Side-chain replacements in a minibinder against a DsrE family protein

Target, a DsrE family protein: MSKSNLLIVWSNGDEEVANKFPLLYSSVILERQYWEKAHLILWGPSIKLAKKDKEIQKKLIEIQKTGVKMSACIVCVEDYKAIKELEKLNIKIKHTGELLTKALKSEKWAVMTI

Starting minibinder, 80 residues: GGLSKEEQKRIIYYMLRELDRFEMEASEEQQEVIDEFQSRINEKYRELEEGEISNEELERQLRELLEELPEILEWLRASQ

Predicted complex (target, then binder):
């Protein structure tokens, strides 16, 4: 029983964790055909990195170019005052709880959190 | 007169939640429509939070988006 799509919930705000795991993995998984579709959700402290870290911002743009969809928790974006920064990065601001819940109940979506 | 900033934010939240329910099951065609409409809503959200628009003008534009939303949702349901 294999799931064809991956939802990655990236919450961890540590720069080294981001660069060594969720961003690295996200950058290759569609190009290597590990998954048919992939979606990266920024939820929590990861939004602070996306707001302020220029190198991570470049990686987020490059990840999107491979076809990975990207969104951020609207409550967290508001709390971190990151609306303008995330819009510049083409990251959609959403009720990510709707996305996560659907993915967790889906036969098509695997869910990974970090 | 009309809607407060908090009532306008609740309208924005409502519209986003309705679209977000379709996100994970959307086809490529549906995803394009969802993305376009979400971008318009996200722009109004930014303008509200940054104070870039008057209350009266924002209320008018949100009513326009609310008038469009039901047909989009109906199309999304019918094409699923």
């Amino acid at each position: 029983m294999s799931k064809s799509n991956l939802l990655i919930v990236w919450s961890n705000g540590d720069e080294e964790v981001a660069n060594k795991f969720p961003l690295l993995y996200s950058s290759v998984i569609l190009e290597r055909q590990y998954w048919e579709k992939a979606h990266l959700i920024l939820w929590g402290p990861s939004i602070k990195l996306a707001k302020k870290d220029k190198e991570i911002q470049k990686k987020l743009i490059e990840i999107q170019k491979t076809g990975v969809k990207m969104s951020a928790c609207i409550v967290c974006v508001e709390d971190y005052k990151a609306i303008k920064e995330l819009e510049k990065l083409n990251i959609k601001i959403k009720h990510t709880g709707e996305l996560l819940t659907k993915a967790l109940k889906s036969e098509k979506w695997a869910v990974m959190t970090i | 007169g009309g809607l407060s900033k908090e009532e306008q934010k609740r309208i924005i939240y409502y519209m986003l939640r309705e679209l977000d329910r379709f996100e994970m099951e959307a086809s490529e065609e549906q995803q394009e429509v969802i993305d376009e409409f979400q971008s318009r809503i996200n722009e109004k959200y930014r303008e509200l939070e940054e104070g870039e628009i008057s209350n009266e003008e924002l209320e008018r534009q949100l009513r326009e988006l609310l008038e469009e939303l039901p047909e989009i949702l109906e199309w999304l349901r019918a094409s699923q």

The target site mixes hydrophobic residues (I74, I83, I93, L99, W109) and H95 with lysines (K69, K84, K92, K94, K102) and glutamates (E78, E87, E98). The binder covers it with its first two helices and the loop between them. All structures and outcomes here come from computation, and none is a measurement. Each step modifies the baseline, meaning the best design so far.

Step 1 makes E49R and E50K in binder helix 2, and predicted binding is sharply reduced. Originally E49 rests on target I83, close to the like charge of E78, while E50 pairs with target K84. The variant cannot be placed reliably, so its contacts are unknown. Repulsion from K84 is plausible, but neither replacement is isolated.

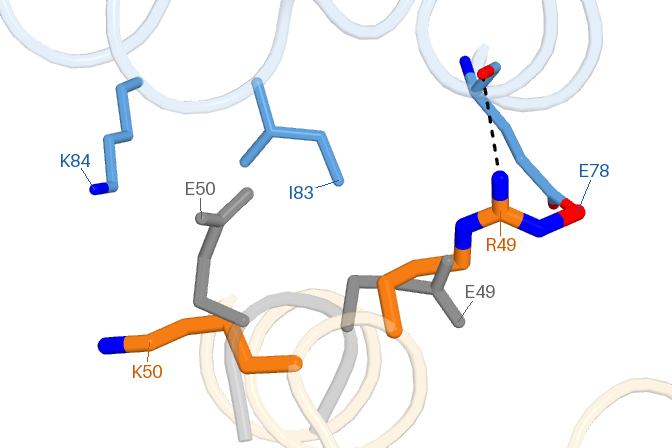
E49R and E50K near target E78, I83 and K84, with old side chains gray, new ones orange and target residues blue. Here and below, any dashes link polar atoms that lie close in one sampled model; some don't hold up in repeat predictions, and the text doesn't count them.

Step 2, D35V and E50W in helix 2, ranks far lower than the start. These acids form salt bridges with target K69 and K84, respectively, which hydrophobic side chains cannot do. That loss may contribute, though there is no dependable model of the new complex to check.

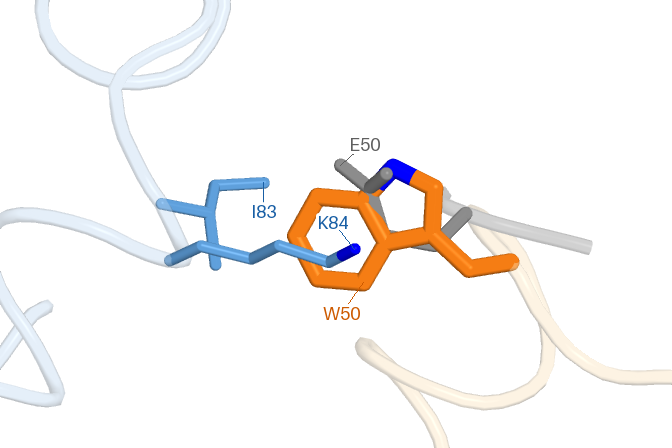
E50W beside target I83 and K84.

Step 3 combines E23D in helix 1 with Y45L in helix 2, leaving predicted binding about unchanged. The shorter acid still pairs with target K94. Leucine keeps the tyrosine's contact with target I74 and I83 but lacks its hydrogen bond to E78, suggesting that the hydroxyl is dispensable. The starting design remains the baseline.

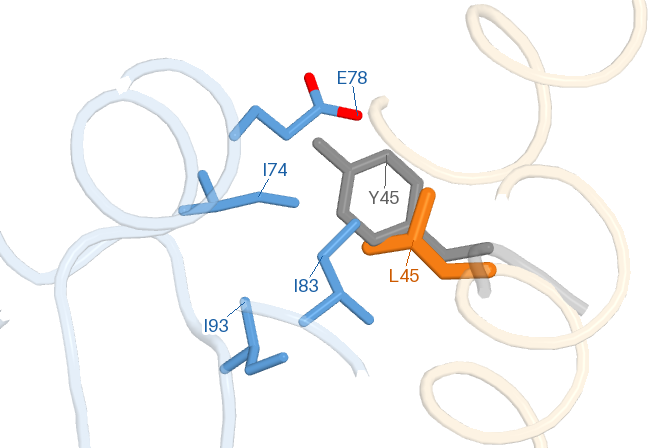
Y45L among target I74, E78, I83 and I93.

Step 4, E25Q in the loop with E50L, is predicted to be tolerated, without displacing the baseline. Position 25 only grazes target K102 either way. L50 lies against target K84 with no salt bridge, so that charge pair seems unnecessary, and its loss alone is unlikely to explain steps 1 and 2.

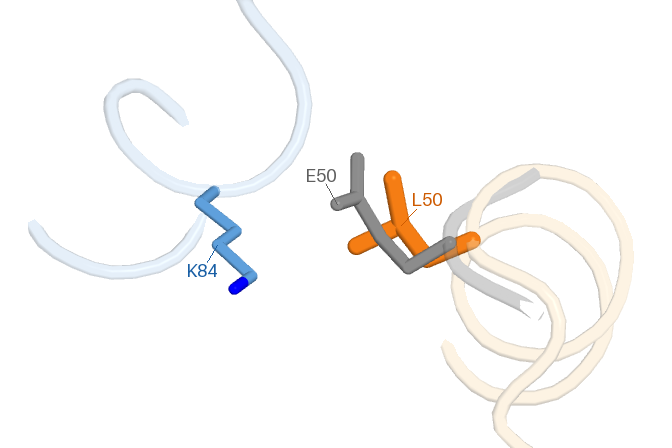
E50L next to target K84.

Step 5 makes D20T in helix 1 along with Y45F, and predicted binding is improved. T20 stays against target E98 and L99, giving up the aspartate's contact with K94 and hydrogen bond to the H95 backbone. F45 loses the hydrogen bond to target E78 but fits against I74, E78, I83 and now I93. Removing a negative charge near E98 could help, as could seating a nonpolar ring among isoleucines. Both replacements enter the baseline.

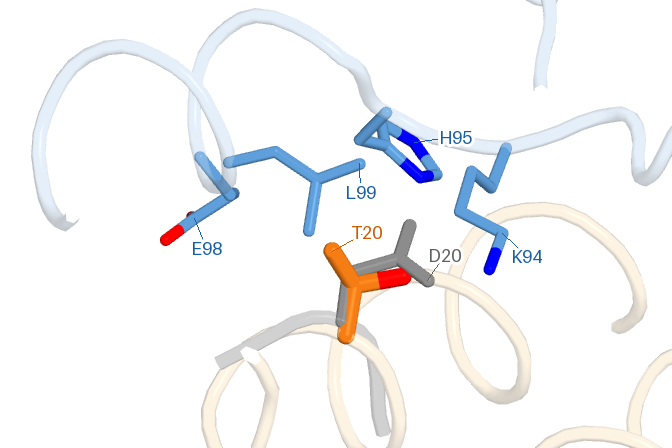
D20T with target K94, H95, E98 and L99.

With E23V and E25N in step 6, the modelled interaction gets much weaker. Valine still touches target L99 but cannot make the glutamate's salt bridge to K94, and binder D35 also loses its pairing with target K69. Position 25 has no stable contact before or after, which points toward the missing acid at 23.

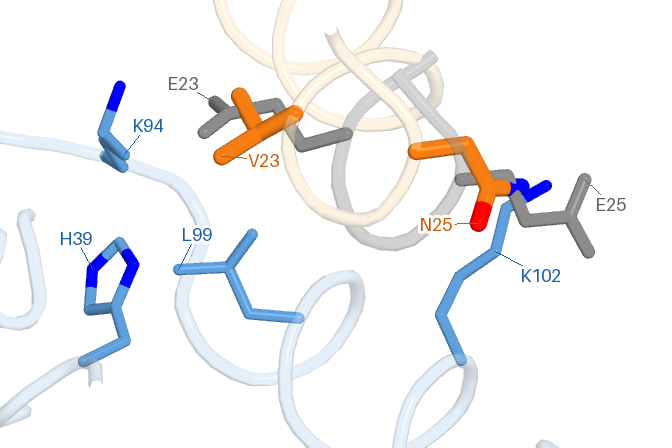
E23V and E25N near target H39, K94, L99 and K102.

Step 7, E23M and E25Q, ranks far lower as well. Methionine reaches both target K94 and L99, but without a salt bridge, and binder R21 and M24 lose backbone hydrogen bonds to the target. Q25 makes no lasting contact. Since E25Q and E23D are tolerated in earlier pairs, position 23 appears to need negative charge more than bulk.

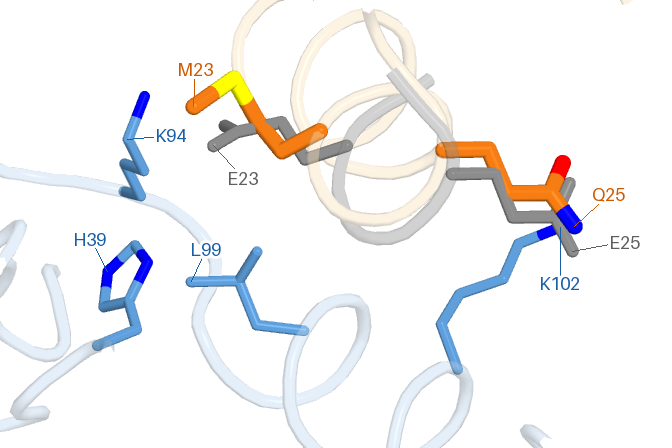
E23M and E25Q near target H39, K94, L99 and K102.

Step 8 puts Y13M and L16W into helix 1 and is predicted to be very damaging. Y13 lies on target I74 and H95 and hydrogen bonds to E78, whereas M13 meets H95 and E98. The large W16 presses on target K94, H95 and E98, where leucine hardly reached the surface. The binder shifts and its K9 loses target E78. Either the lost tyrosine or the added bulk could be responsible.

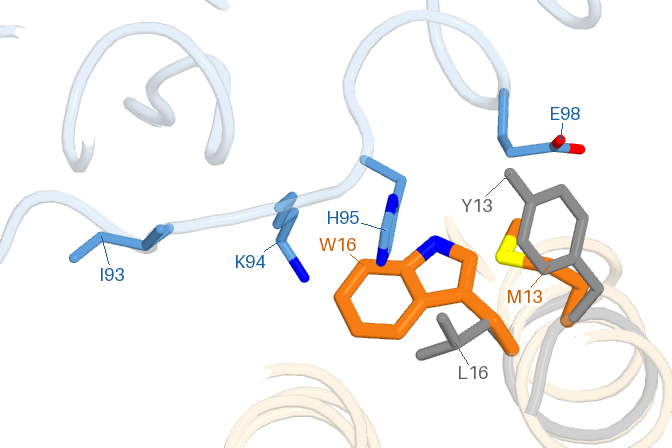
Y13M and L16W by target I93, K94, H95 and E98, with the old binder laid onto the new pose.

Step 9, Q31D and Q38T in helix 2, ranks higher and becomes the baseline. Q38 hydrogen bonds to target K94, while the shorter, branched T38 sits against K92. Position 31 only brushes target K69 in both forms, although an acid there may add longer-range attraction. Which replacement matters more is unresolved.

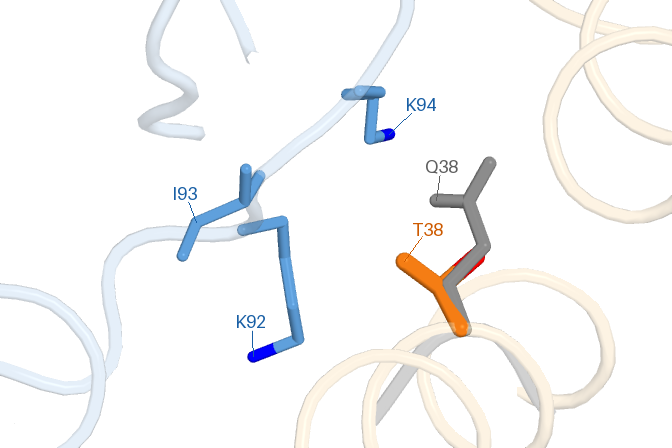
Q38T beside target K92, I93 and K94.

In step 10, K9R in helix 1 and E43I in helix 2 leave predicted binding essentially unchanged. Arginine preserves the lysine's salt bridge to target E78, so either base seems to serve. Position 43 stays at the fringe of target E87. Neither replacement is kept.

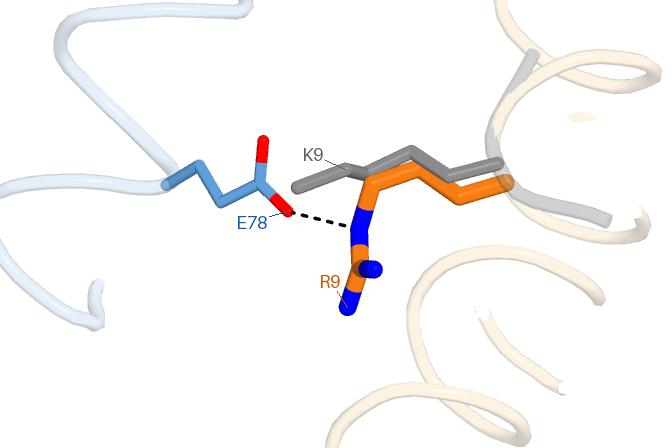
K9R next to target E78.

Step 11 introduces L16D in helix 1 and S39D in helix 2, and the modelled interaction gets stronger. Both old side chains make only glancing contact. D16 now forms a salt bridge with target K94 and hydrogen bonds to the side chain and backbone of H95, while D39 pairs with target K92. Binder T20 also gains a hydrogen bond to K94. Matching these lysines with acids probably accounts for the gain, and both replacements carry forward.

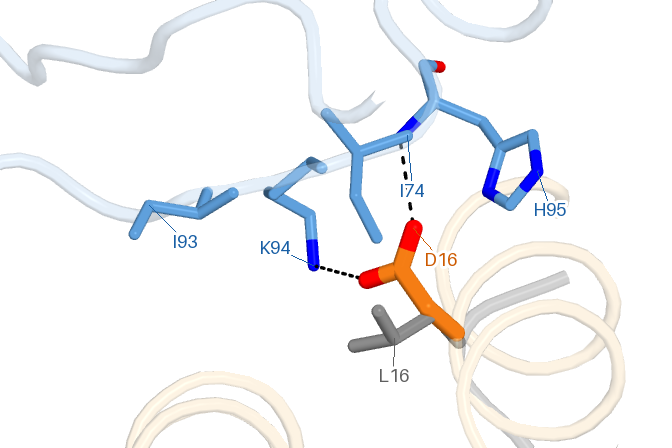
L16D among target I74, I93, K94 and H95.

Step 12, K9Y and E49M, ranks lower. Y9 gives up the salt bridge to target E78 and scarcely meets the surface, and binder Y13 loses its hold on I74 and E78. M49 removes a like charge near E78 and rests against it and I83. Any benefit there seems outweighed by the losses along helix 1.

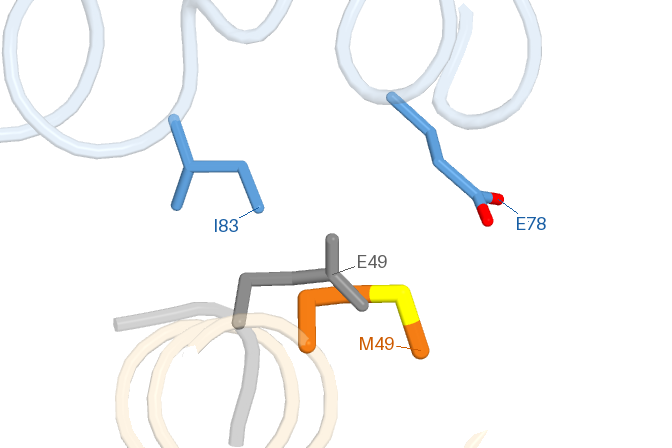
E49M beside target E78 and I83.

Step 13 makes D16E and R21Y in helix 1, and predicted binding is reduced. E16 retains the hydrogen bonds to target H95 but not the salt bridge to K94, suggesting that the acid's length matters. Y21 contacts target K102 in place of the arginine's pairing with E98. Binder T20 also loses K94 and E98, so several causes are possible.

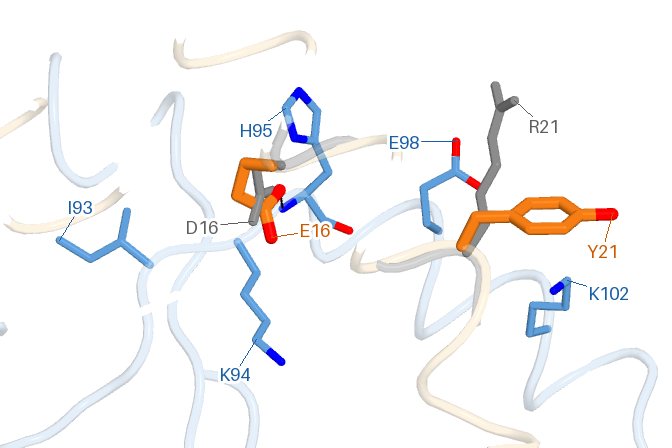
D16E and R21Y with target I93, K94, H95, E98 and K102.

Step 14, R17D and T20E in helix 1, is predicted to be severely damaging. R17 spans target H95 and E98, whereas D17 only hydrogen bonds to H95. E20 gains hydrogen bonds to the target backbone but loses the threonine's bond to K94 and brings its charge close to E98. Binder D16 loses its salt bridge too. Repulsion around E98 is a likely cause, consistent with step 5.

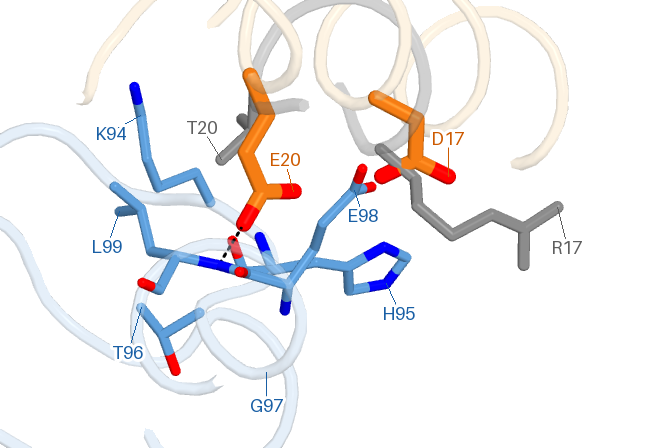
R17D and T20E along target residues K94 through L99.

With R17Y and R21K in step 15, the design ranks about level with the baseline, which stays. Y17 reproduces the arginine's contacts with target H95 and E98. K21 exchanges the E98 salt bridge for a backbone hydrogen bond with target K102. That bridge therefore looks optional, which casts more suspicion on D16E in step 13.

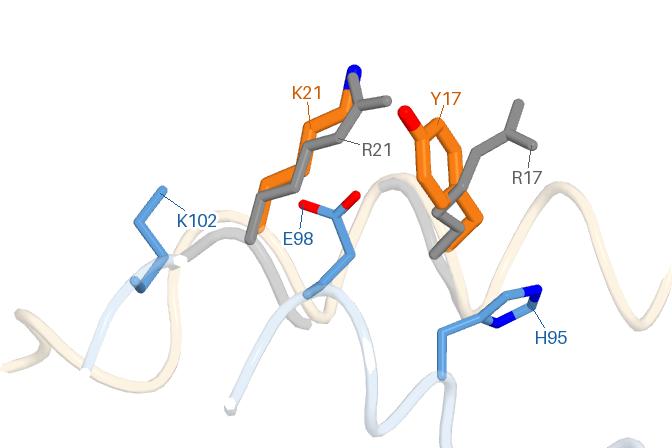
R17Y and R21K near target H95, E98 and K102.

Step 16, R21H and E23D, is predicted to be tolerated but is not carried forward. Histidine hydrogen bonds to target E98 where arginine formed a salt bridge. D23 lacks the pairing with target K69 that E23 has in this baseline, yet keeps the K94 salt bridge and L99 contact. As in step 3, either acid seems adequate.

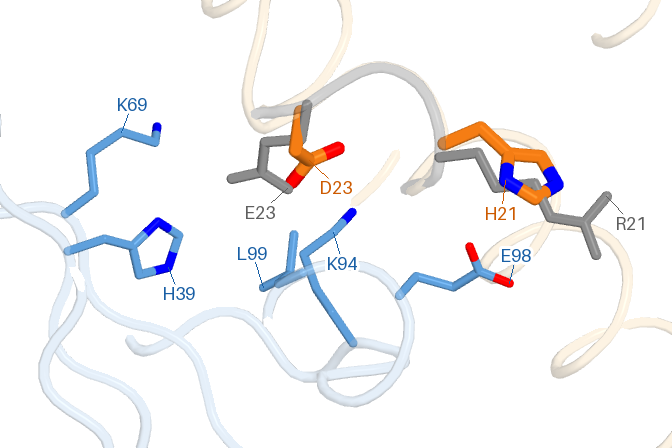
R21H and E23D with target H39, K69, K94, E98 and L99.

The best design is the one from step 11, which carries L16D, D20T, Q31D, Q38T, S39D and Y45F. It ranks far higher than the start, and its interface is predicted with confidence.

Final sequence: GGLSKEEQKRIIYYMDRELTRFEMEASEEQDEVIDEFTDRINEKFRELEEGEISNEELERQLRELLEELPEILEWLRASQ

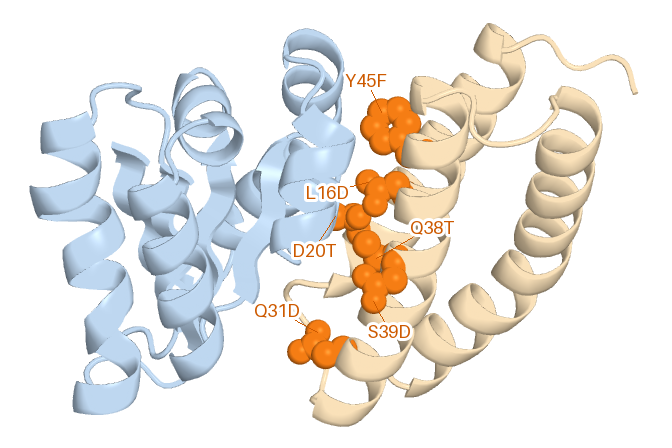
The final complex, with the target pale blue, the binder pale orange and side chains that differ from the start as orange spheres.

The predictions favor a binder that presents acids to target K69, K92 and K94. The clearest case is binder position 23, where glutamate or aspartate serves and designs with valine or methionine fall far behind. Aspartates at 16, 31, 35 and 39 extend this network, with threonine at 38 alongside, though the gains all come from paired replacements. Around target I74, E78 and I83, the favored binder has lysine or arginine at 9, tyrosine at 13 and a hydrophobic residue such as phenylalanine at 45. Binder M24 against target L99 and W109, N42 on I93, and R46 paired with E87 also carry the modelled interface, but are untested.

Near target E98, the predictions prefer a small neutral residue such as threonine at binder position 20, with some freedom at 17 and 21. They argue against placing acids at 17 and 20 together, reversing both charges at 49 and 50, making both 35 and 50 hydrophobic, or combining a bulky residue at 16 with loss of the tyrosine at 13.